Designing a nanobody against the STAS component of a lipid asymmetry ABC transporter

The surface this nanobody covers is made of a strand near the target's N terminus, the loop leading into it, and the helical stretch alongside. The target is the cytoplasmic STAS component of an ABC transporter that maintains outer membrane lipid asymmetry.

Target sequence: MSESLSWMQTGDTLALSGELDQDVLLPLWEMREEAVKGITCIDLSRVSRVDTGGLALLLHLIDLAKKQGNNVTLQG

Starting nanobody: QVQLVESGGGLVQAGDSLRLSCAASGRTSSLLRVAWFRQAPGKEREFVAAINTIDGSTYYADSVRGRFTISKDNAKNTVNLRMNSLKSEDTAIYYCAAAQHNLPSVLRKVKGYYYWGQGTQVTVSS

Backbone model:
Amino acid sequence: MSESLSWMQTGDTLALSGELDQDVLLPLWEMREEAVKGITCIDLSRVSRVDTGGLALLLHLIDLAKKQGNNVTLQG
Amino acid sequence: QVQLVESGGGLVQAGDSLRLSCAASGRTSSLLRVAWFRQAPGKEREFVAAINTIDGSTYYADSVRGRFTISKDNAKNTVNLRMNSLKSEDTAIYYCAAAQHNLPSVLRKVKGYYYWGQGTQVTVSS
Repeated sequence: MSESLSWMQTGDTLALSGELDQDVLLPLWEMREEAVKGITCIDLSRVSRVDTGGLALLLHLIDLAKKQGNNVTLQG
Repeated sequence: QVQLVESGGGLVQAGDSLRLSCAASGRTSSLLRVAWFRQAPGKEREFVAAINTIDGSTYYADSVRGRFTISKDNAKNTVNLRMNSLKSEDTAIYYCAAAQHNLPSVLRKVKGYYYWGQGTQVTVSS
């Protein structure tokens, strides 16, 4: 049922896989600054579910990338 | 939850070979990178080797390149470290570590790994 969250940088894209929910987001939260380094796109095409905690994390990742000088677009 | 258990440590003489195994259990499908770190007495935990579980790419610390080989056994769901030409300076506790990401900026850093085993002792006598 619940899939673990994983993420991968390829070029300037951060691809997320699995579920973005409060039960599995802590590892990505702890890596958030490294995860968005140099990123201009977050790919959600492999994300199966997003809850309120997951949405908050996504908004924070976008804000962190913007503070690093990058406009981030969402795909999928 | 993921559990990592190391095995294969022991006491050997300089020049000998040793094989460490890291068995992963639990929600292991999200693990994109597995690494070995080691910690000698009085020193910080240092990177030894890593493998990308998706494409099989491997990475080594300069001090072990050419002597150690990291590999993955998909059938047993283990990651192994073959250590050849062991030296006394290889004496350490060896830790298996795993992460749900392949971020290159933290590949060689302790903070890049979320799951850790309890370690296995390797002692190389001269």

The nanobody's CDR3 runs along the target's strand from Ser6 to Gln9 and reaches Pro27, Met31, Glu34 and Ala35 in the helices, while CDR1 sits over the target's Ser4, Ser6 and Met8. Numbering is sequential along each chain and follows no antibody scheme. Every structure and outcome here reflects how a computer model sees the interface, and none comes from an experiment. All substitutions are in the nanobody, and each mutant is built on and compared with the template, the best design so far.

1. The first mutant changes arginine 27 to alanine, leucine 32 to proline and tyrosine 114 to proline. The original side chains rest on the target's Ser4, on Ser6 and Met8, and on Pro27, respectively. It scores below the template. Ala27 and Pro114 make no lasting contact, and Pro32 only grazes the target's Ser6. New contacts elsewhere, including a backbone hydrogen bond from Asn102 to the target's Trp7, apparently do not make up for the lost packing.

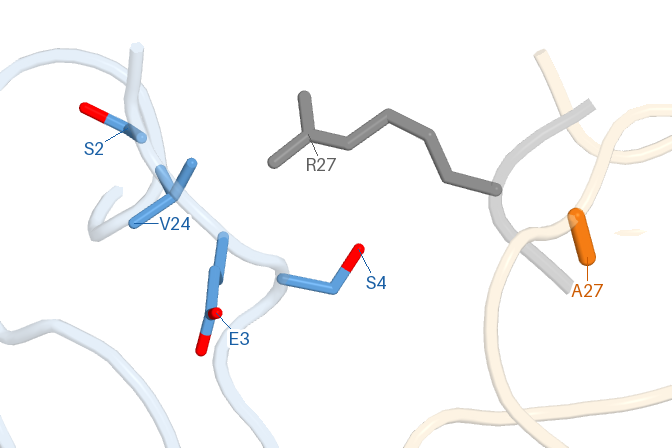
Arginine 27 to alanine near the target's Ser2, Glu3, Ser4 and Val24, with the old side chain in gray, the new one in orange and the target in blue. These views use one predicted model apiece and draw its polar contacts as dashes; the description keeps to bonds found in a majority of the models.

2. Serine 30 goes to methionine and leucine 103 to aspartate. Ser30 touches the target's Ser4, and Leu103 nestles among its Trp7, Gln9, Glu34 and Ala35. Predicted binding is much weaker, and the mutant cannot be placed reliably. A carboxylate between an indole and a glutamate is the likely problem, though the methionine may contribute.

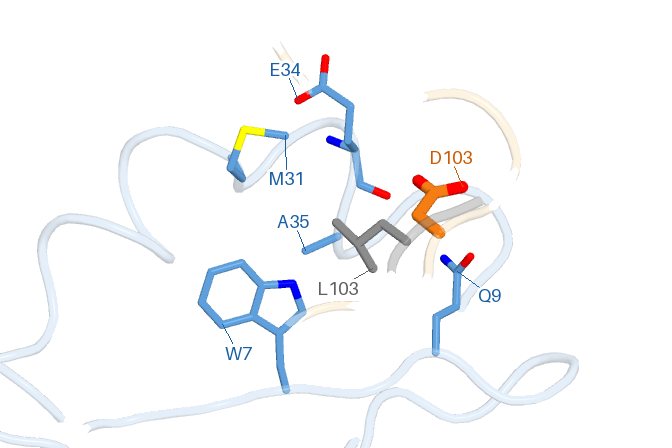
Leucine 103 to aspartate, with the target's Trp7, Gln9, Met31, Glu34 and Ala35.

3. Here the substitutions are arginine 27 to isoleucine, leucine 103 to glutamine and valine 106 to leucine. Besides the contacts of Arg27 and Leu103, this involves the packing of Val106 against the target's Glu34. The mutant is a poorer predicted binder, with no dependable pose. A polar amide may suit the hollow beside the target's Trp7 badly, but the three effects cannot be separated.

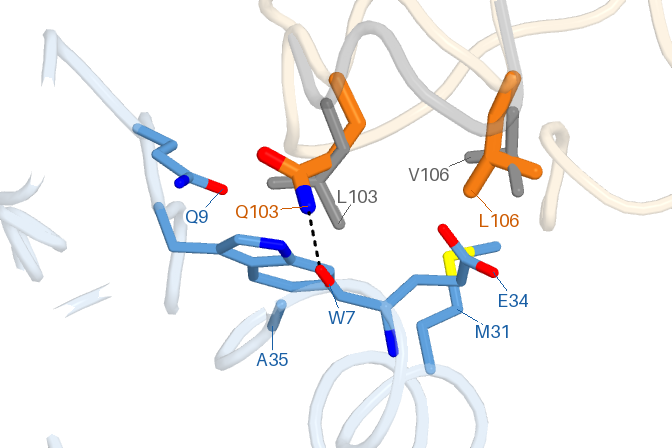
Leucine 103 to glutamine and valine 106 to leucine, near the target's Trp7, Met31 and Glu34.

4. This mutant combines leucine 103 to phenylalanine, lysine 111 to threonine and tyrosine 114 to lysine. Leu103 lies against the target's Trp7, Lys111 forms a salt bridge with its Glu34, and Tyr114 covers its Pro27. The result comes out far behind in the prediction. Its position on the target is uncertain, perhaps because a snug fit, a charge pair and an aromatic contact are all disturbed together.

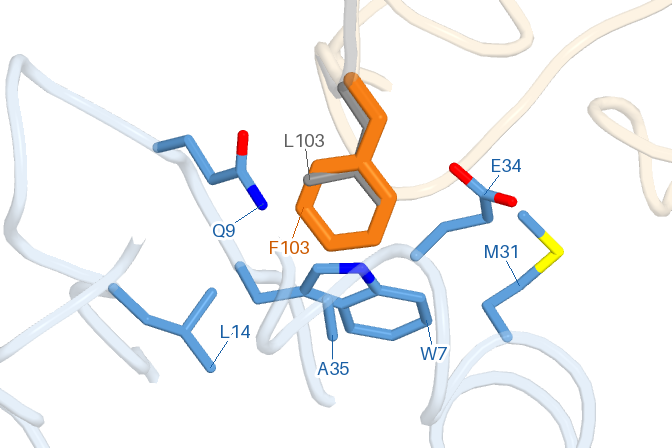
Leucine 103 to phenylalanine, with the target's Trp7, Gln9, Leu14, Met31, Glu34 and Ala35.

5. The only substitution is serine 105 to asparagine, at a CDR3 position that just brushes the target's Glu34. Predicted binding is essentially unchanged, so the template stays. The longer Asn105 does lean on that glutamate, and Arg27 gains a hydrogen bond to the backbone of the target's Met1, but these peripheral contacts seem to add little.

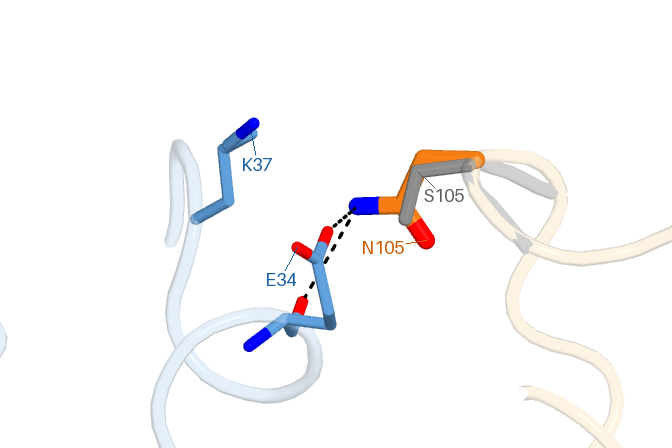
Serine 105 to asparagine beside the target's Glu34 and Lys37.

6. Next come asparagine 102 to glutamine, valine 106 to alanine and tyrosine 114 to aspartate. Asn102 lies on the target's Met8 and hydrogen bonds to the backbone of its Gln9, while the other two contact its Glu34 and Pro27. This mutant scores far below the template and finds no convincing pose. The longer amide might misplace the hydrogen bond, and the other substitutions remove nonpolar surface.

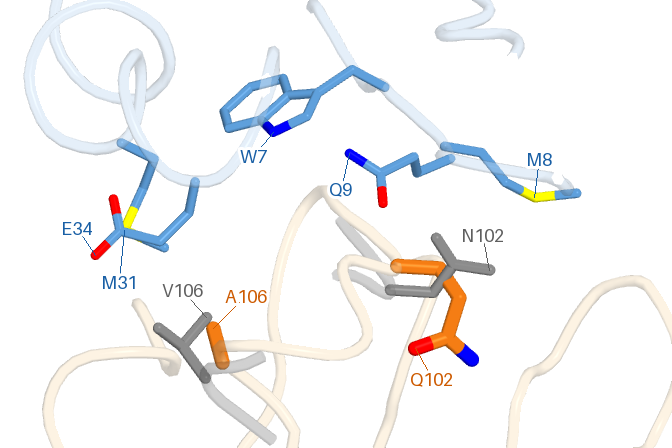
Asparagine 102 to glutamine and valine 106 to alanine, with the target's Trp7, Met8, Gln9, Met31 and Glu34.

7. Serine 105 to asparagine returns, with lysine 111 to tyrosine and tyrosine 114 to valine. Ser105 and Lys111 both face the target's Glu34, and Tyr114 sits on its Pro27. The combination comes out behind in the prediction. Asn105 touches the target's Glu34, and Tyr111 hydrogen bonds to it and rests on Met31, but the salt bridge is gone and Val114 holds no contact. Since Asn105 alone is neutral, the cost probably lies with the other two.

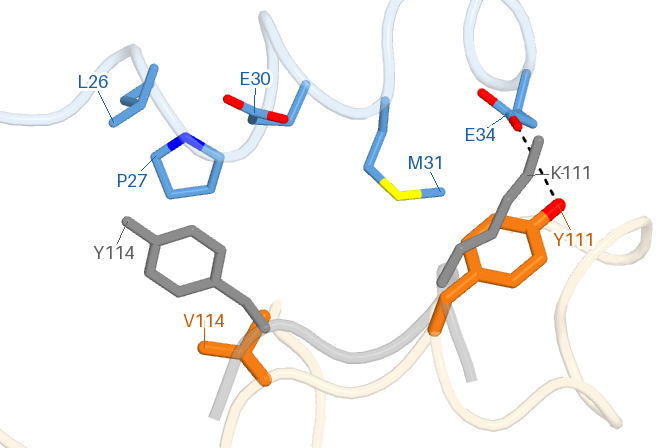
Lysine 111 to tyrosine and tyrosine 114 to valine, facing the target's Leu26, Pro27, Glu30, Met31 and Glu34.

8. Leucine 103 to phenylalanine now appears alone, in the site lined by the target's Trp7, Gln9, Glu34 and Ala35. It is a much poorer predicted binder, with no reliable pose. Being hydrophobic is evidently not enough here, and the rigid ring is probably too large or the wrong shape. This substitution could by itself account for mutant 4.

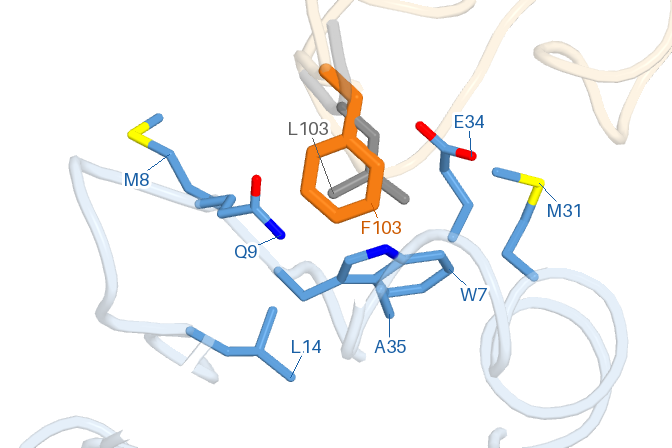
Leucine 103 to phenylalanine among the target's Trp7, Met8, Gln9, Leu14, Met31, Glu34 and Ala35.

9. This mutant carries glutamine 100 to asparagine, asparagine 102 to leucine and tyrosine 114 to glycine. Gln100 pairs its backbone with the target's Trp7 and touches Ser6 and Pro27, Asn102 holds the strand at Met8 and Gln9, and Tyr114 also meets Pro27. It scores about level with the template, which is kept. Asn100 retains the pairing and adds a hydrogen bond to the backbone of the target's Leu5, while Leu102 rests on Met8 and pairs with Trp7 and Gln9 through its main chain. Fuller pairing along the strand may offset the contact lost with Gly114.

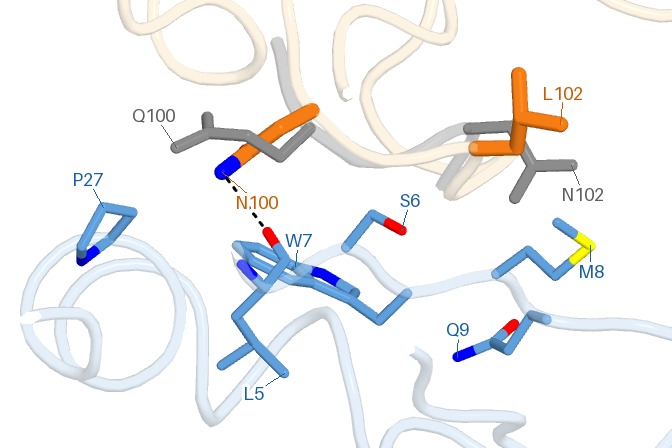
Glutamine 100 to asparagine and asparagine 102 to leucine, along the target's Leu5 to Gln9 and near Pro27.

10. Histidine 101 to valine replaces a ring that lies against the target's Trp7 and Met31. Predicted binding is far weaker, and the model cannot settle on a placement. A short, branched side chain presumably cannot reproduce the flat imidazole's contact with the indole.

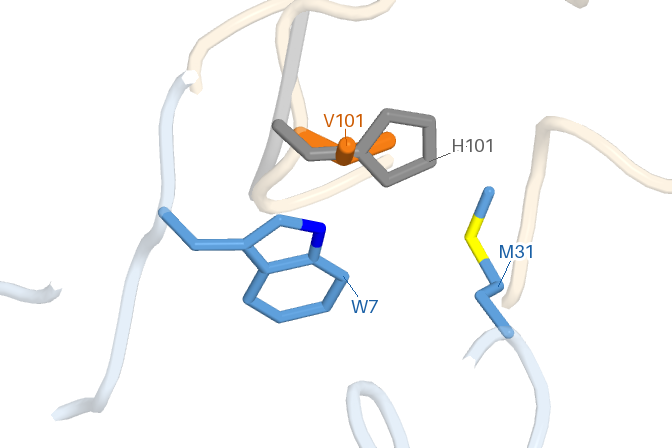
Histidine 101 to valine beside the target's Trp7 and Met31.

11. Tyrosine 114 to tryptophan alters the ring resting on the target's Pro27. The mutant scores above the template and takes its place. Trp114 spreads across the target's Leu26, Pro27 and Glu30, and Lys111 now touches its Met31. The larger ring probably helps by covering more of the helix surface.

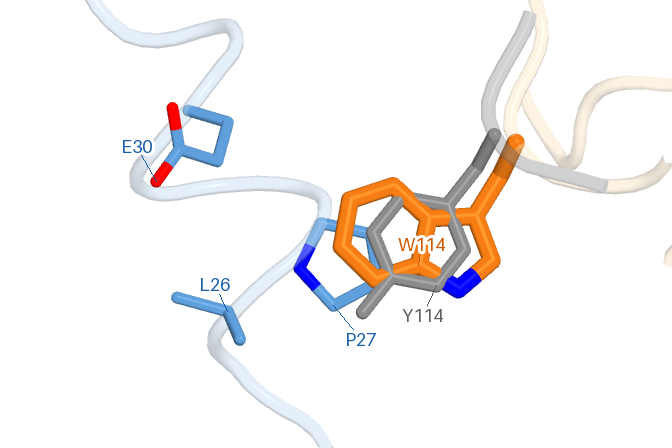
Tyrosine 114 to tryptophan against the target's Leu26, Pro27 and Glu30.

12. The substitutions are serine 30 to asparagine, leucine 32 to isoleucine and serine 105 to asparagine. In the current template, Ser30 skims the target's Ser4 and Ser6, Leu32 lies on its Met8, and Ser105 hardly reaches its Glu34. Predicted binding is stronger, and all three are carried forward. Asn30 sits on the target's Ser4 and hydrogen bonds to the Leu5 backbone, Ile32 shifts to Ser6, and Asn105 hydrogen bonds to the Glu34 backbone. Asn105 made no difference alone on the earlier template, which points tentatively to the CDR1 pair.

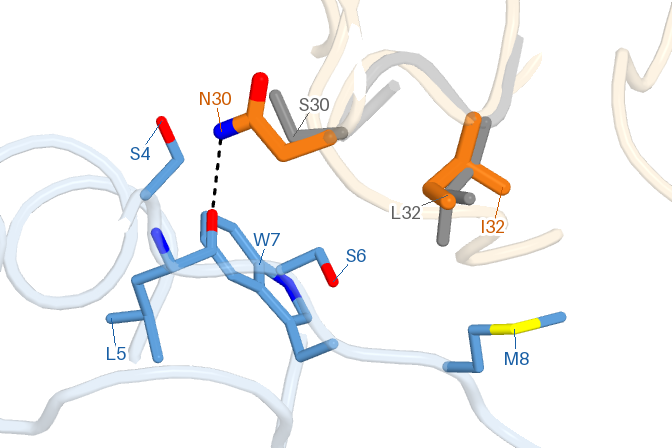
Serine 30 to asparagine and leucine 32 to isoleucine, over the target's Ser4 to Met8.

13. Two amides become acids: asparagine 52 to aspartate and asparagine 102 to aspartate. Asn52, in CDR2, has no regular contact with the target, whereas Asn102 engages its Met8 and the Gln9 backbone. The mutant comes out ahead in the prediction and becomes the template. Asp52 still stays off the target and Asp102 makes the same contacts as before, so the contacts do not explain the gain.

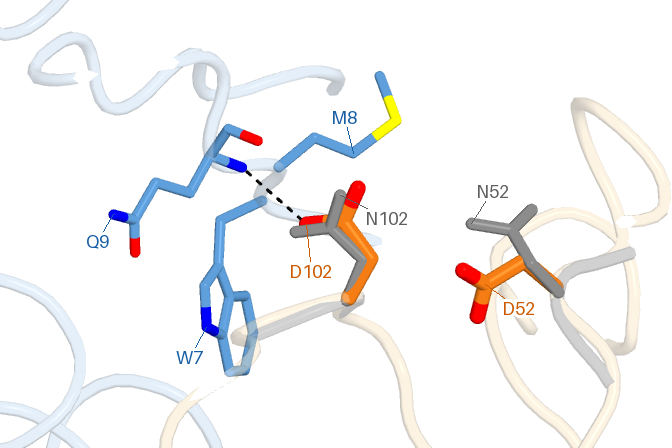
Asparagine 102 to aspartate and asparagine 52 to aspartate, with the target's Trp7, Met8 and Gln9.

14. Arginine 27 to glycine is combined with isoleucine 54 to leucine and asparagine 105 to aspartate. Arg27 grazes the target's N terminus, Ile54 grazes its Met8, and Asn105 bonds to its Glu34 backbone. This is a poorer predicted binder, even though Leu54 settles on the target's Met8 and Asp105 forms a salt bridge with its Lys37. Gly27 makes no contact, the backbone hydrogen bond at 105 disappears, and Lys111 packs less closely on the target's Glu34. An exposed charge pair may be too little compensation.

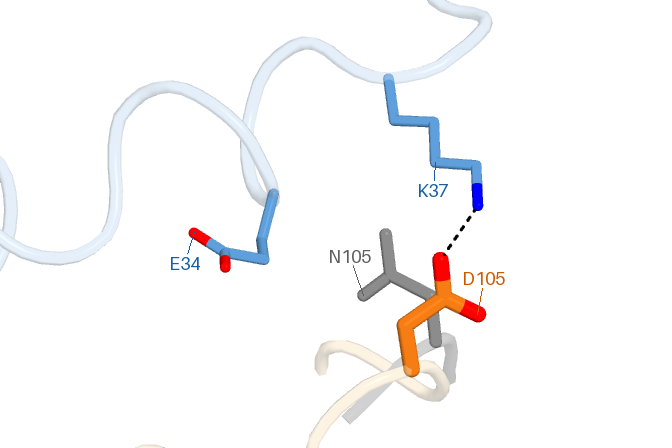
Asparagine 105 to aspartate near the target's Glu34 and Lys37.

15. Histidine 101 to asparagine and aspartate 102 to glutamate change neighbors that lie on the target's Trp7 and on its Met8 and Gln9. The mutant scores well below the template. Asn101 still touches the target's Trp7, and Glu102 rests on Met8 and pairs with the strand through its backbone, but Pro104 loses the target's Gln9. These modest shifts hardly explain so large a drop, although mutant 10 makes the missing histidine ring a suspect.

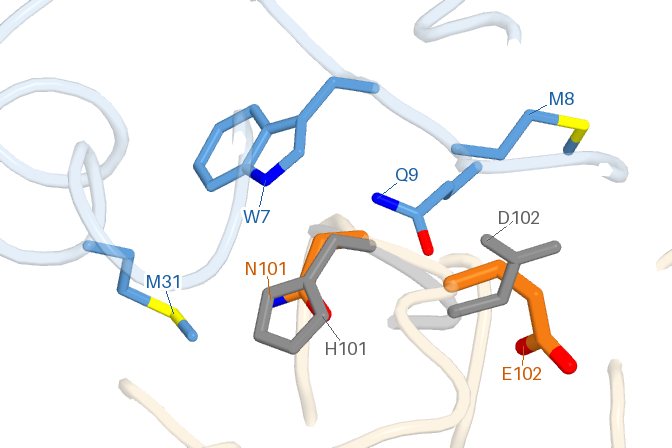
Histidine 101 to asparagine and aspartate 102 to glutamate, with the target's Trp7, Met8, Gln9 and Met31.

16. Aspartate 102 to asparagine restores the original residue over the target's Met8 and Gln9, and lysine 111 to proline replaces the salt bridge partner of its Glu34. Predicted binding is weaker. Asn102 keeps the aspartate's contacts, while Pro111 only brushes the target's Met31. The lost salt bridge is a plausible cause, but proline could also distort the loop, and the reversion may undo part of the gain in mutant 13.

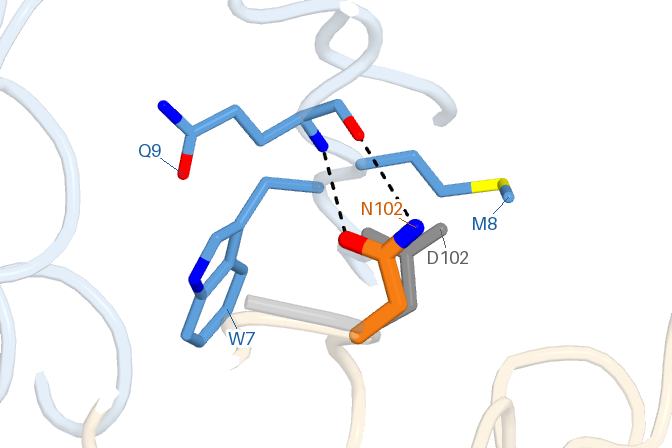
Aspartate 102 to asparagine beside the target's Trp7, Met8 and Gln9.

17. Leucine 103 to aspartate is paired with proline 104 to asparagine. Leu103 contacts the target's Trp7, Glu34 and Ala35, and Pro104 its Gln9. The pair falls far behind in the prediction, leaving no trustworthy pose. As in mutant 2, a charge in the leucine's site is probably costly, and losing the proline may loosen CDR3.

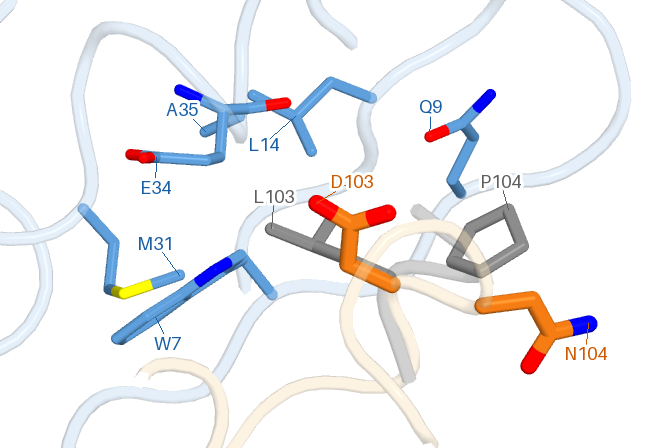
Leucine 103 to aspartate and proline 104 to asparagine, laid onto the template's pose near the target's Trp7, Gln9, Glu34 and Ala35.

18. Asparagine 30 to leucine and glutamine 100 to valine exchange amides for hydrocarbon side chains. Asn30 engages the target's Ser4 and Leu5 backbone, and Gln100 its Ser6, Trp7 and Pro27. Predicted binding is much weaker. Leu30 stays on the target's Ser4 but loses the hydrogen bond, Val100 keeps the strand pairing but misses Pro27, and Ile32 leaves Ser6. Since mutant 9 tolerates asparagine at 100, lost polarity may matter more than lost reach.

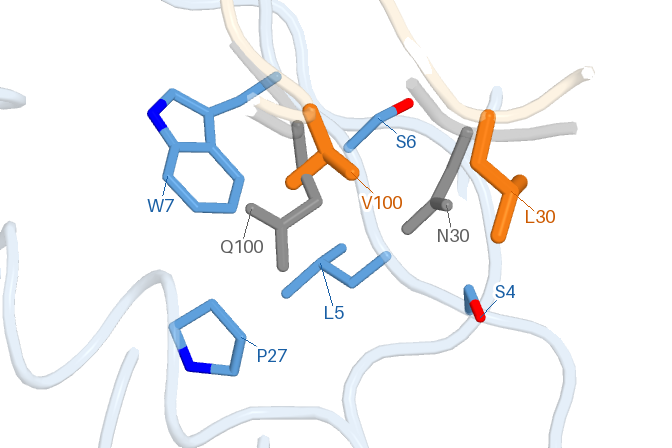
Glutamine 100 to valine and asparagine 30 to leucine, with the target's Ser4 to Trp7 and Pro27.

The best design is mutant 13, which carries Asn30, Ile32, Asp52, Asp102, Asn105 and Trp114. It scores far above the starting nanobody, and its interface is predicted with confidence.

Final nanobody: QVQLVESGGGLVQAGDSLRLSCAASGRTSNLIRVAWFRQAPGKEREFVAAIDTIDGSTYYADSVRGRFTISKDNAKNTVNLRMNSLKSEDTAIYYCAAAQHDLPNVLRKVKGYWYWGQGTQVTVSS

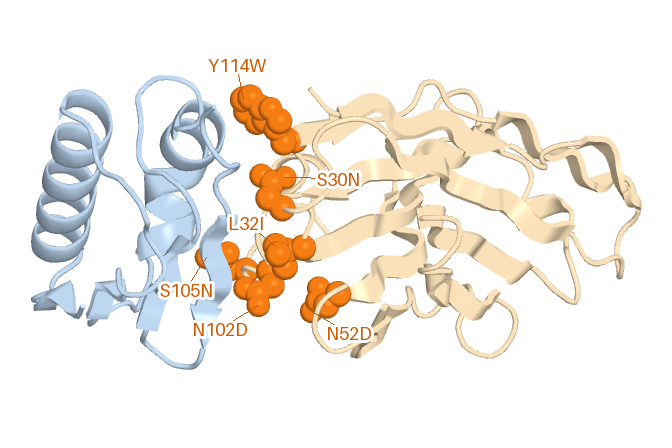
The whole final complex, with the target in pale blue, the nanobody in pale orange and the side chains that differ from the start as orange spheres.

The predictions favor a binder whose CDR3 pairs with the target's strand at Trp7 and Gln9 while packing against the neighboring helical surface. The clearest requirements are histidine at 101 and leucine at 103, both against the target's Trp7, and the clearest gain comes from tryptophan at 114, over its Leu26, Pro27 and Glu30. With less certainty, because they were changed in combination, the predictions favor an amide at 100, aspartate at 102 together with aspartate at 52, and lysine at 111 opposite the target's Glu34. In CDR1 they favor asparagine at 30, bonded to the target's backbone, with isoleucine at 32.

The substitutions most clearly to avoid are phenylalanine at 103 and valine at 101. Every mutant with a polar residue at 103, a longer polar side chain at 102 or no lysine at 111 also comes out behind in the prediction. An extra contact at the rim, even a salt bridge, is no guarantee of stronger predicted binding.